# Fitting a nanobody to a basic surface on an MmcQ/YjbR protein

A patch rich in arginine and lysine, with phenylalanine, methionine and tryptophan among them, poses a mixed chemical problem: a binder must accommodate positive charge while covering nonpolar surface. Here the patch belongs to an MmcQ/YjbR family DNA-binding protein from Amycolatopsis suaedae, and the binder is a nanobody. Every structure and binding outcome below comes from computation rather than experiment.

Target sequence: MPTIDDVRDLSLALPDTTEGTHFRMPSFEVGGKHFAVVQKGKNRVLLYLAESDGRSAIAKDPQAVSESIRRDKWEGVWVDLSSVKAPTLKKLVTLAHKTKSG

Starting nanobody: QVQLQESGGGLVQAGGSLRLSCAASGTFTKIYYMGWYRQAPGKERELVASIEINKPPKYADSVKGRFTISRDNAKNTVYLQMNSLKPEDTAVYYCAVEALLKDDLDYRYEYWGQGTQVTVSS

Predicted complex (target, then binder):
């Protein structure tokens, strides 16, 4: 099972990625924009995917991937680290980074 | 957990006024965002007005100058004063808040009220 340390390692391996915090949660950023934010207490990561990519990821793995909507607007997907497979996590982290690299 | 209780809706003639209230209670430490949204039949829910900590209030263009949002931090209550009401203001009005919970200081959870009906007759 992937861990929070795996999210950190995957994120920091990507180009121009820095580690920060967002409301005391570890965040991973490219170009000053966070693409991944870890909620340790729930063992999950918020990935800032485009809506079409997020919907596809949910459809493919609804047990591990769920939508995040804030103020009626698409935010990204939650990925449950207790349920997701490592290759899926790597793919989605990479995609979130690409989305924010713009 | 946070509970939201909206009140103050009802039937009013065009040109009239209503004041909506939304009281937040529960196991939170801080409320960062309070907002009013509305949904008319057959339409998407839209932001009407919001207050964020350390920022000026925001308003939809359609209500600017007529509606006023305010909050009472001691009561954890947000108000929407609606003046010069028009039939196009008819909708279900929803309160939304974002709060830090006592048992999870890291994440801002979002909560919605069940809504209160505002009907403006011509």
């Amino acid at each position: 099972m992937p861990t929070i340390d795996d999210v950190r390692d995957l994120s920091l391996a990507l180009p121009d990625t820095t580690e920060g915090t967002h409301f005391r949660m570890p965040s991973f950023e490219v170009g000053g924009k966070h693409f991944a934010v870890v909620q340790k207490g729930k063992n999950r990561v918020l990935l800032y995917l485009a809506e079409s990519d997020g919907r596809s990821a949910i459809a493919k793995d609804p047990q591990a991937v769920s939508e995040s909507i804030r103020r009626d607007k698409w935010e990204g997907v939650w990925v449950d680290l207790s349920s997701v497979k490592a290759p899926t996590l790597k793919k989605l982290v990479t995609l979130a980074h690409k989305t924010k690299s713009g | 957990q946070v509970q939201l209780q909206e009140s103050g809706g009802g039937l009013v003639q065009a040109g009239g006024s209503l004041r909506l209230s939304c009281a937040a209670s529960g196991t939170f430490t801080k409320i960062y965002y309070m907002g009013w949204y509305r949904q008319a039949p057959g339409k998407e829910r839209e932001l009407v007005a919001s207050i964020e900590i350390n920022k000026p209030p925001k308003y939809a263009d359609s209500v600017k100058g007529r509606f006023t949002i305010s909050r009472d931090n001691a009561k954890n209550t947000v108000y929407l004063q609606m003046n010069s009401l028009k039939p196009e203001d008819t909708a279900v009005y929803y309160c939304a808040v974002e709060a830090l919970l006592k048992d999870d200081l890291d994440y801002r959870y979002e909560y919605w009220g069940q809504g209160t009906q505002v009907t403006v007759s011509s």

Numbering is sequential along each chain, not an antibody scheme. Residues belong to the nanobody unless marked as the target's.

## 1. Y32D/Y107A

Q: What does Y32D/Y107A do to the starting design?

A: Predicted affinity decreases. In CDR3, Y107 lies against target M25, Q39 and W78 and hydrogen-bonds to target R70. Alanine only grazes the surface, and neighbouring R108 loses its backbone hydrogen bond to target R70. Position 32 in CDR1 makes no stable contact either way, so Y107A is the likelier cause, though it is not isolated.

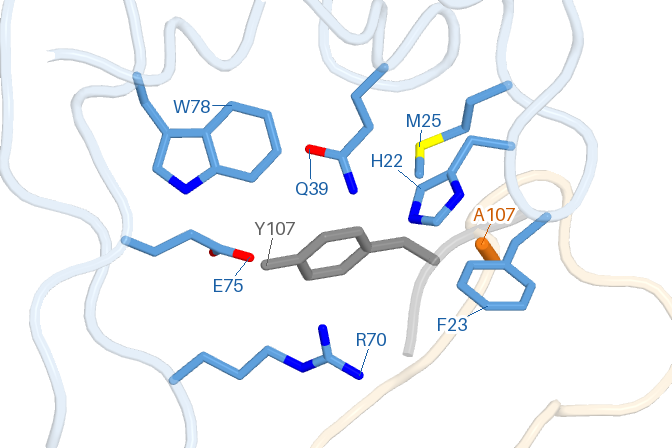
Y107A near target F23, M25, Q39, R70 and W78, with the old side chain gray, the new one orange and target residues blue. Only one of the repeated predictions is pictured each time, with dashes for its possible hydrogen bonds; the text counts only contacts that most of the models share.

## 2. T29S

Q: Does T29S in CDR1 matter?

A: Predicted affinity is essentially unchanged. Neither residue steadily touches the target, so the missing methyl group probably matters little. T29 stays.

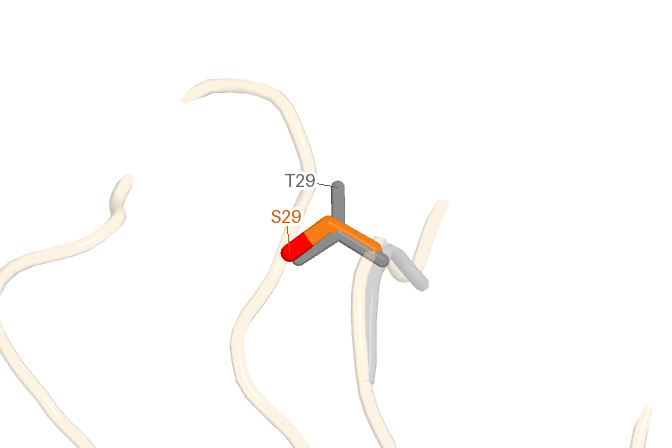
T29S, with no target residue close enough to draw.

## 3. D104E/L105P

Q: How does D104E/L105P in CDR3 fare?

A: It brings a predicted gain and becomes the best design so far. D104 hydrogen-bonds to target Q39, whereas the longer glutamate forms a salt bridge with target K42. Proline, like leucine, only brushes target R24, but may stiffen the loop. Either substitution could contribute.

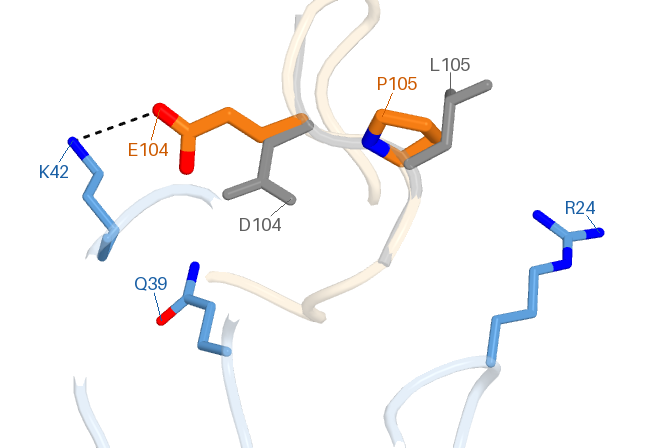
D104E/L105P beside target R24, Q39 and K42.

## 4. Y33G

Q: What follows from Y33G in CDR1?

A: The predicted loss is large, and no reliable binding arrangement emerges. Y33 rests against target R71. Glycine removes that ring and adds flexibility, either of which could unsettle the interface.

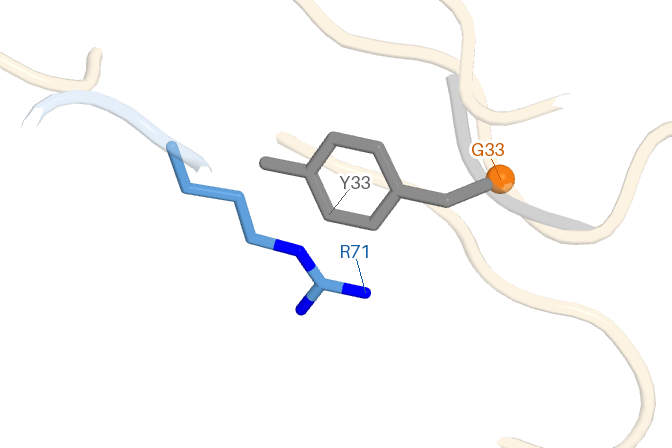
Y33G overlaid on the earlier design's pose, beside target R71.

## 5. R108L

Q: What is the effect of R108L in CDR3?

A: Predicted affinity increases, and the substitution is kept. Leucine preserves the packing against target F23 and the backbone hydrogen bond to target R70, while probably relieving repulsion from nearby target R71. Y32 and L100 now also meet target F23, and the P105 backbone hydrogen-bonds to target R24.

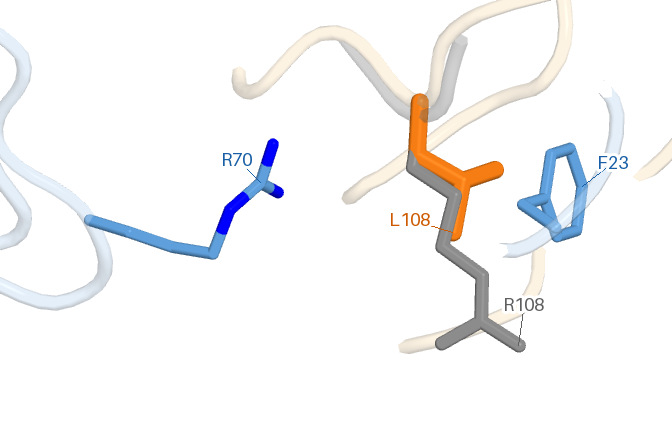
R108L beside target F23 and R70.

## 6. E110H

Q: How does CDR3 respond to E110H?

A: The substitution is expected to hurt. Glutamate lies along target R70 and R71 and hydrogen-bonds to the latter's backbone. Histidine retains only the packing with target R71 and gives up a negative charge that likely suits both arginines.

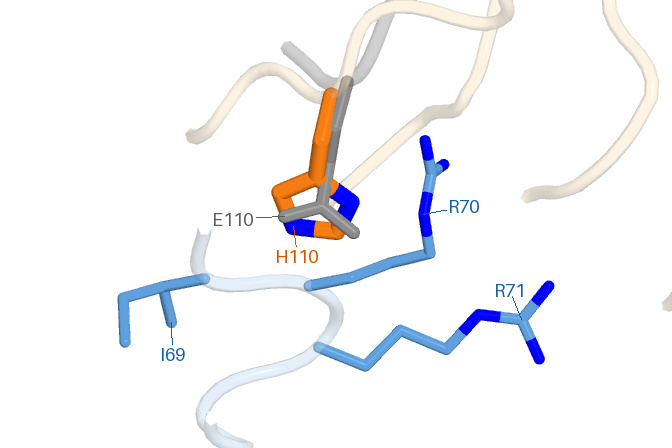
E110H beside target I69, R70 and R71.

## 7. E52Q/L108M

Q: What happens with E52Q/L108M?

A: The pair gives a predicted loss. In CDR2, neutral glutamine cannot maintain E52's salt bridge with target R71. Methionine keeps leucine's contacts, although L100 leaves target F23. The missing salt bridge is a plausible cause, but the two effects cannot be separated.

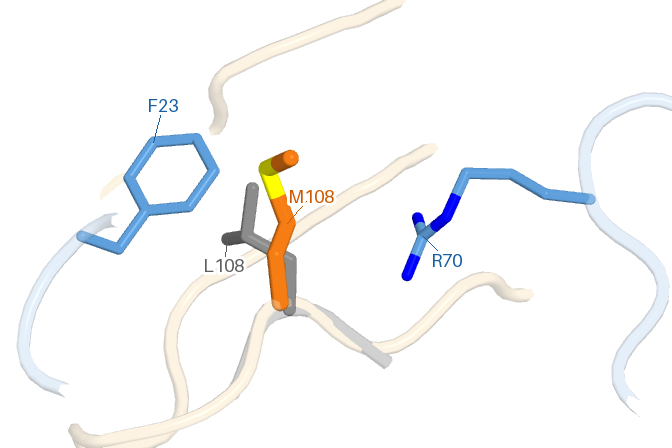
L108M beside target F23 and R70.

## 8. L100P

Q: Where does L100P in CDR3 lead?

A: It is expected to help and joins the best design so far. Proline still touches target F23. Elsewhere, Y32 gains a hydrogen bond to target R24, D106 settles against target Q39, and framework W112 meets target R71. Proline's restricted backbone may favor a loop shape that seats these residues.

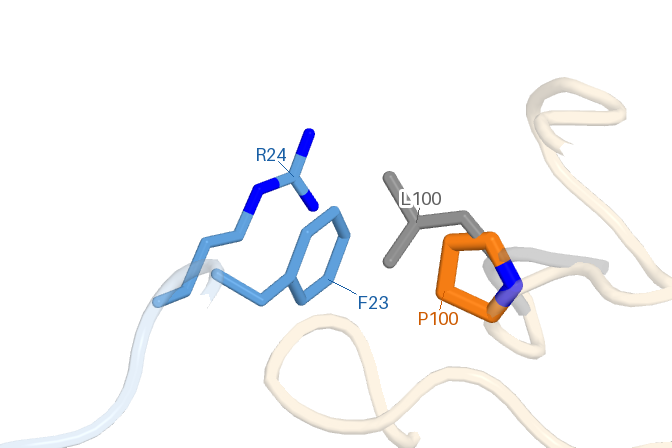
L100P beside target F23 and R24.

## 9. E98Y/D106E

Q: What comes of E98Y/D106E in CDR3?

A: Predicted affinity decreases sharply, and the nanobody cannot be placed with confidence. Tyrosine removes the charge behind E98's salt bridges with target R70 and R71, while lengthening D106 may disturb its hydrogen bond to target Q39. Their shares of the loss are unknown.

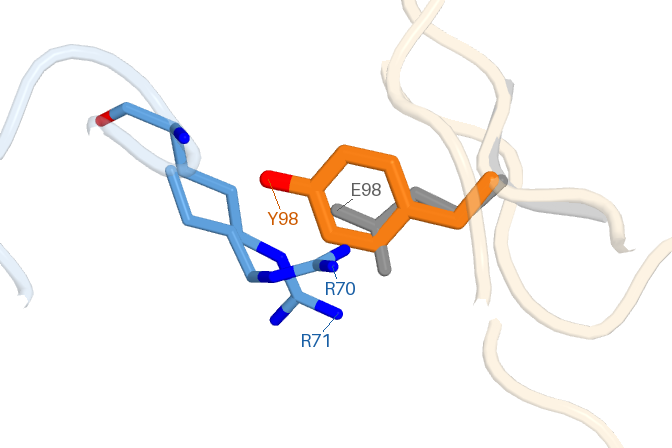
E98Y overlaid on the earlier design's pose, beside target R70 and R71.

## 10. E104D/L108E

Q: How does E104D/L108E compare with the best design so far?

A: Predicted affinity decreases. E108 keeps leucine's contacts and adds a salt bridge with target R24, but D104 trades the bridge to target K42 for a hydrogen bond to target Q39. Y32 loses target F23 and R24, and D106 loses its hydrogen bond. The new charge pair apparently does not repay these costs.

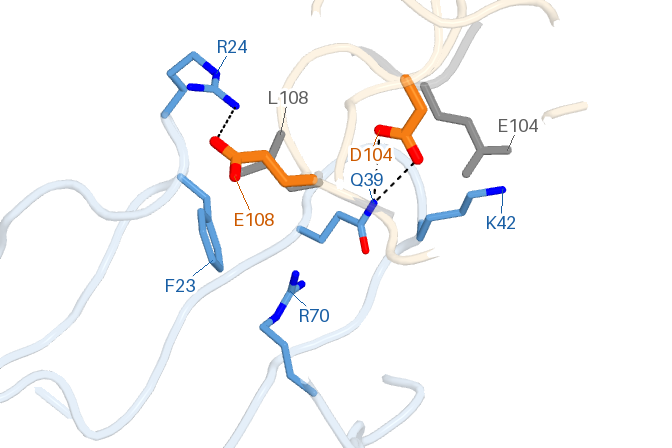
E104D/L108E among target F23, R24, Q39, K42 and R70.

## 11. Y107A/L108E

Q: What about Y107A/L108E?

A: A large predicted loss follows, with no dependable model of the complex. The pair removes the ring covering target M25, Q39 and W78 and puts a charge where leucine meets target F23. Both may contribute.

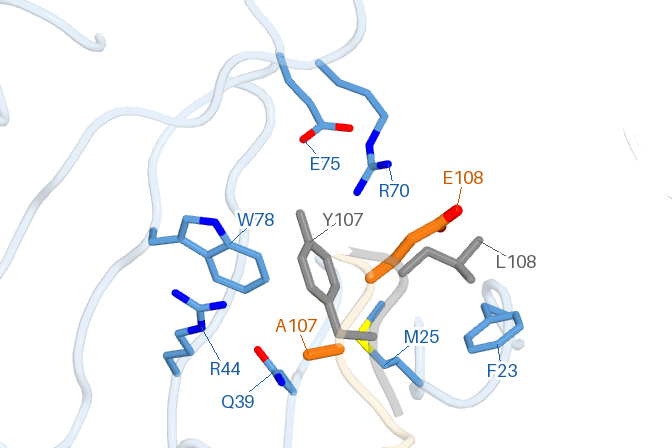
Y107A/L108E overlaid on the earlier design's pose, near target F23, M25, Q39, R70 and W78.

## 12. N54G/E98D

Q: What does N54G/E98D change?

A: It is expected to hurt. Position 54 in CDR2 has no lasting contact before or after. D98 keeps the salt bridges with target R70 and R71 but no longer packs against the former. Framework Y37 and CDR3's E110 gain interactions with target R71, while W112 leaves target D72. The shorter acid may force a poorer fit, though glycine could also play a part.

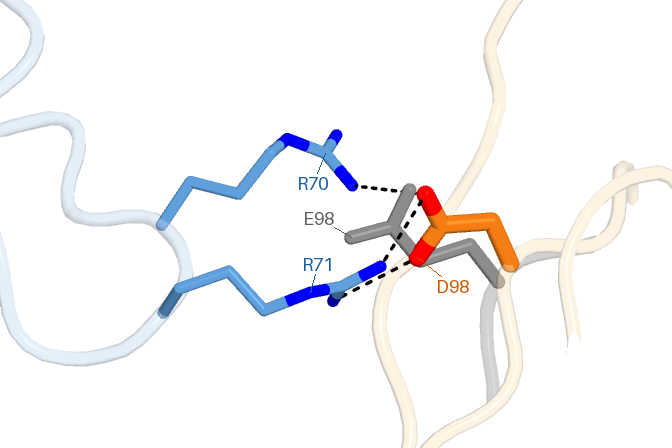
E98D beside target R70 and R71.

## 13. L108W

Q: What is the result of L108W?

A: Predicted affinity decreases greatly. Tryptophan retains the contacts with target F23 and R70, but Y32 loses target F23 as Y107 gains it, and D106 shifts from target Q39 to target R24. The bulky ring seems to rearrange its neighbours.

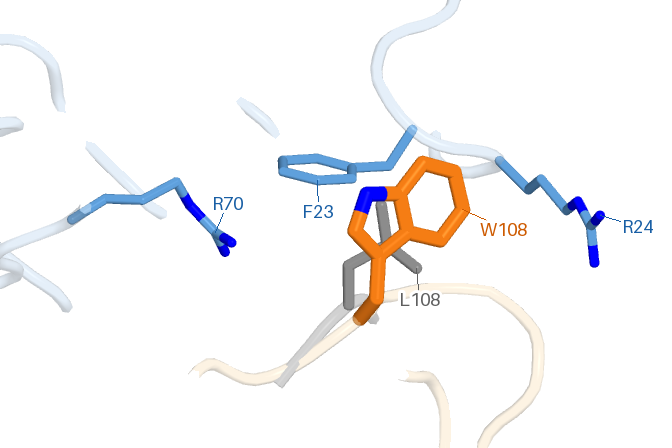
L108W beside target F23, R24 and R70.

## 14. E98Q

Q: How does E98Q fare?

A: It is expected to hurt badly, leaving the binding arrangement uncertain. Glutamine is about glutamate's size but cannot form salt bridges with target R70 and R71, which points to charge as the key property here.

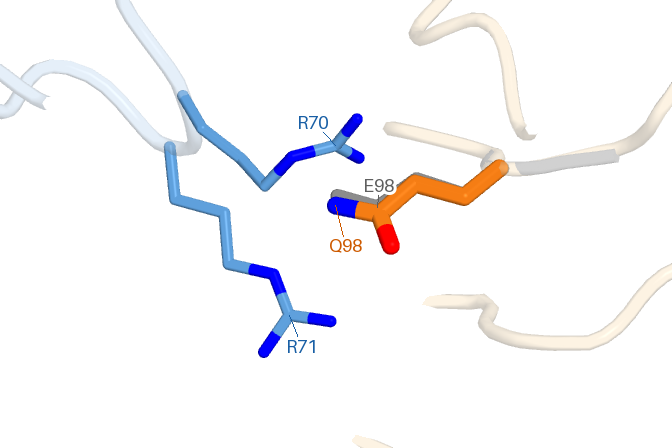
E98Q overlaid on the earlier design's pose, beside target R70 and R71.

## 15. E110D

Q: What does E110D do?

A: The outcome is a predicted loss. Aspartate keeps the hydrogen bond to target R71's backbone and adds a salt bridge with target R70. It stops packing against target R71, although E98 picks up that contact. Reach may matter, but the contacts do not clearly explain the result.

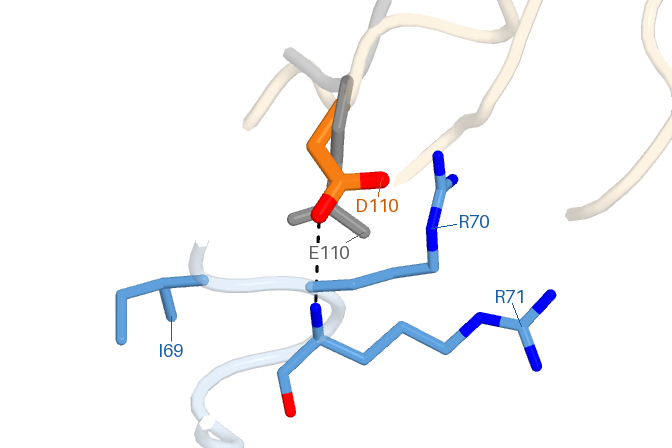
E110D beside target I69, R70 and R71.

## 16. L108Y

Q: How does the interface respond to L108Y?

A: The predicted loss is large. Tyrosine preserves leucine's contacts, yet Y32 loses its hydrogen bond to target R24, D106 no longer packs against target Q39, and W112 loses packing with target R71 as E98 gains it. As with tryptophan, aromatic bulk appears to disturb the surroundings.

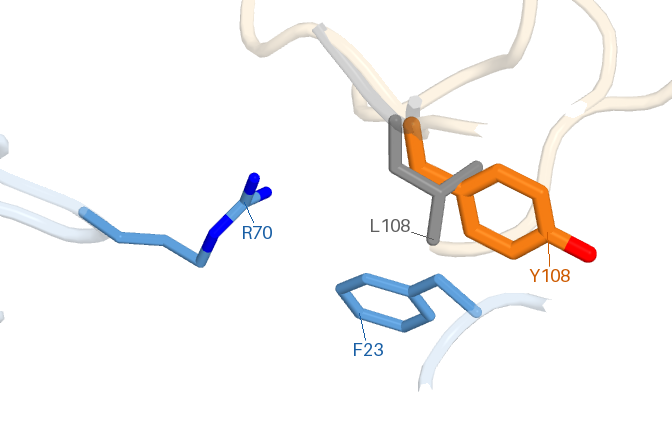
L108Y beside target F23 and R70.

## 17. Y107R

Q: What happens with Y107R?

A: Predicted affinity decreases steeply. Arginine still covers target M25, Q39 and W78, but sits near target R44, which probably repels it. The hydrogen bonds to target R70 from Y107 and the L108 backbone both disappear, as does E98's packing against that arginine.

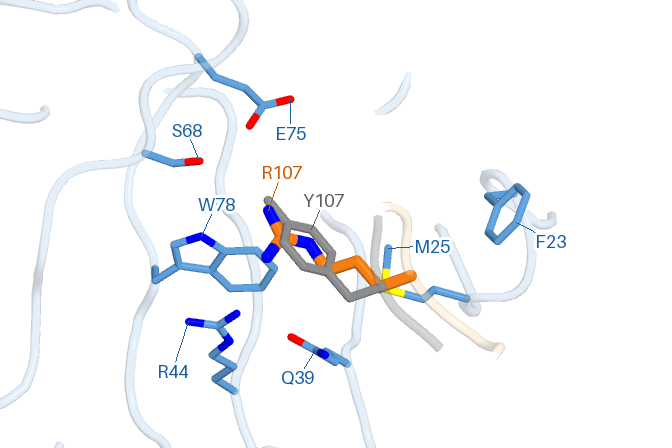
Y107R near target M25, Q39, R44 and W78.

## The resulting design

The best design overall comes from trial 8 and carries L100P/D104E/L105P/R108L. Its predicted affinity is far above that of the start, and its interface is modelled with confidence.

Final nanobody: QVQLQESGGGLVQAGGSLRLSCAASGTFTKIYYMGWYRQAPGKERELVASIEINKPPKYADSVKGRFTISRDNAKNTVYLQMNSLKPEDTAVYYCAVEAPLKDEPDYLYEYWGQGTQVTVSS

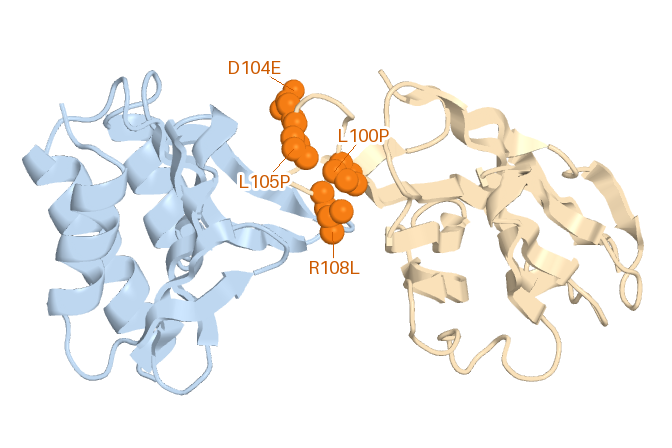
The final complex, with the target pale blue, the nanobody pale orange and side chains that differ from the start as orange spheres.

## What this target wants

The predictions favor an interface carried mainly by CDR3, with glutamates facing the basic residues: E98 and E110 at target R70 and R71, and probably E104 at target K42. They favor tyrosine at 107 over target M25, Q39 and W78, and at 33 against target R71. Around target F23, the preference is for modest nonpolar side chains, L108 and P100, alongside Y32. Framework R45 and W112 meet target D72, though neither is varied.

The predictions argue against neutralizing E98, shortening E110 or replacing it with histidine, stripping the ring from Y33 or Y107, and placing arginine at 107 or 108. Large aromatics at 108 are also best avoided, since they keep that position's own contacts but cost others nearby.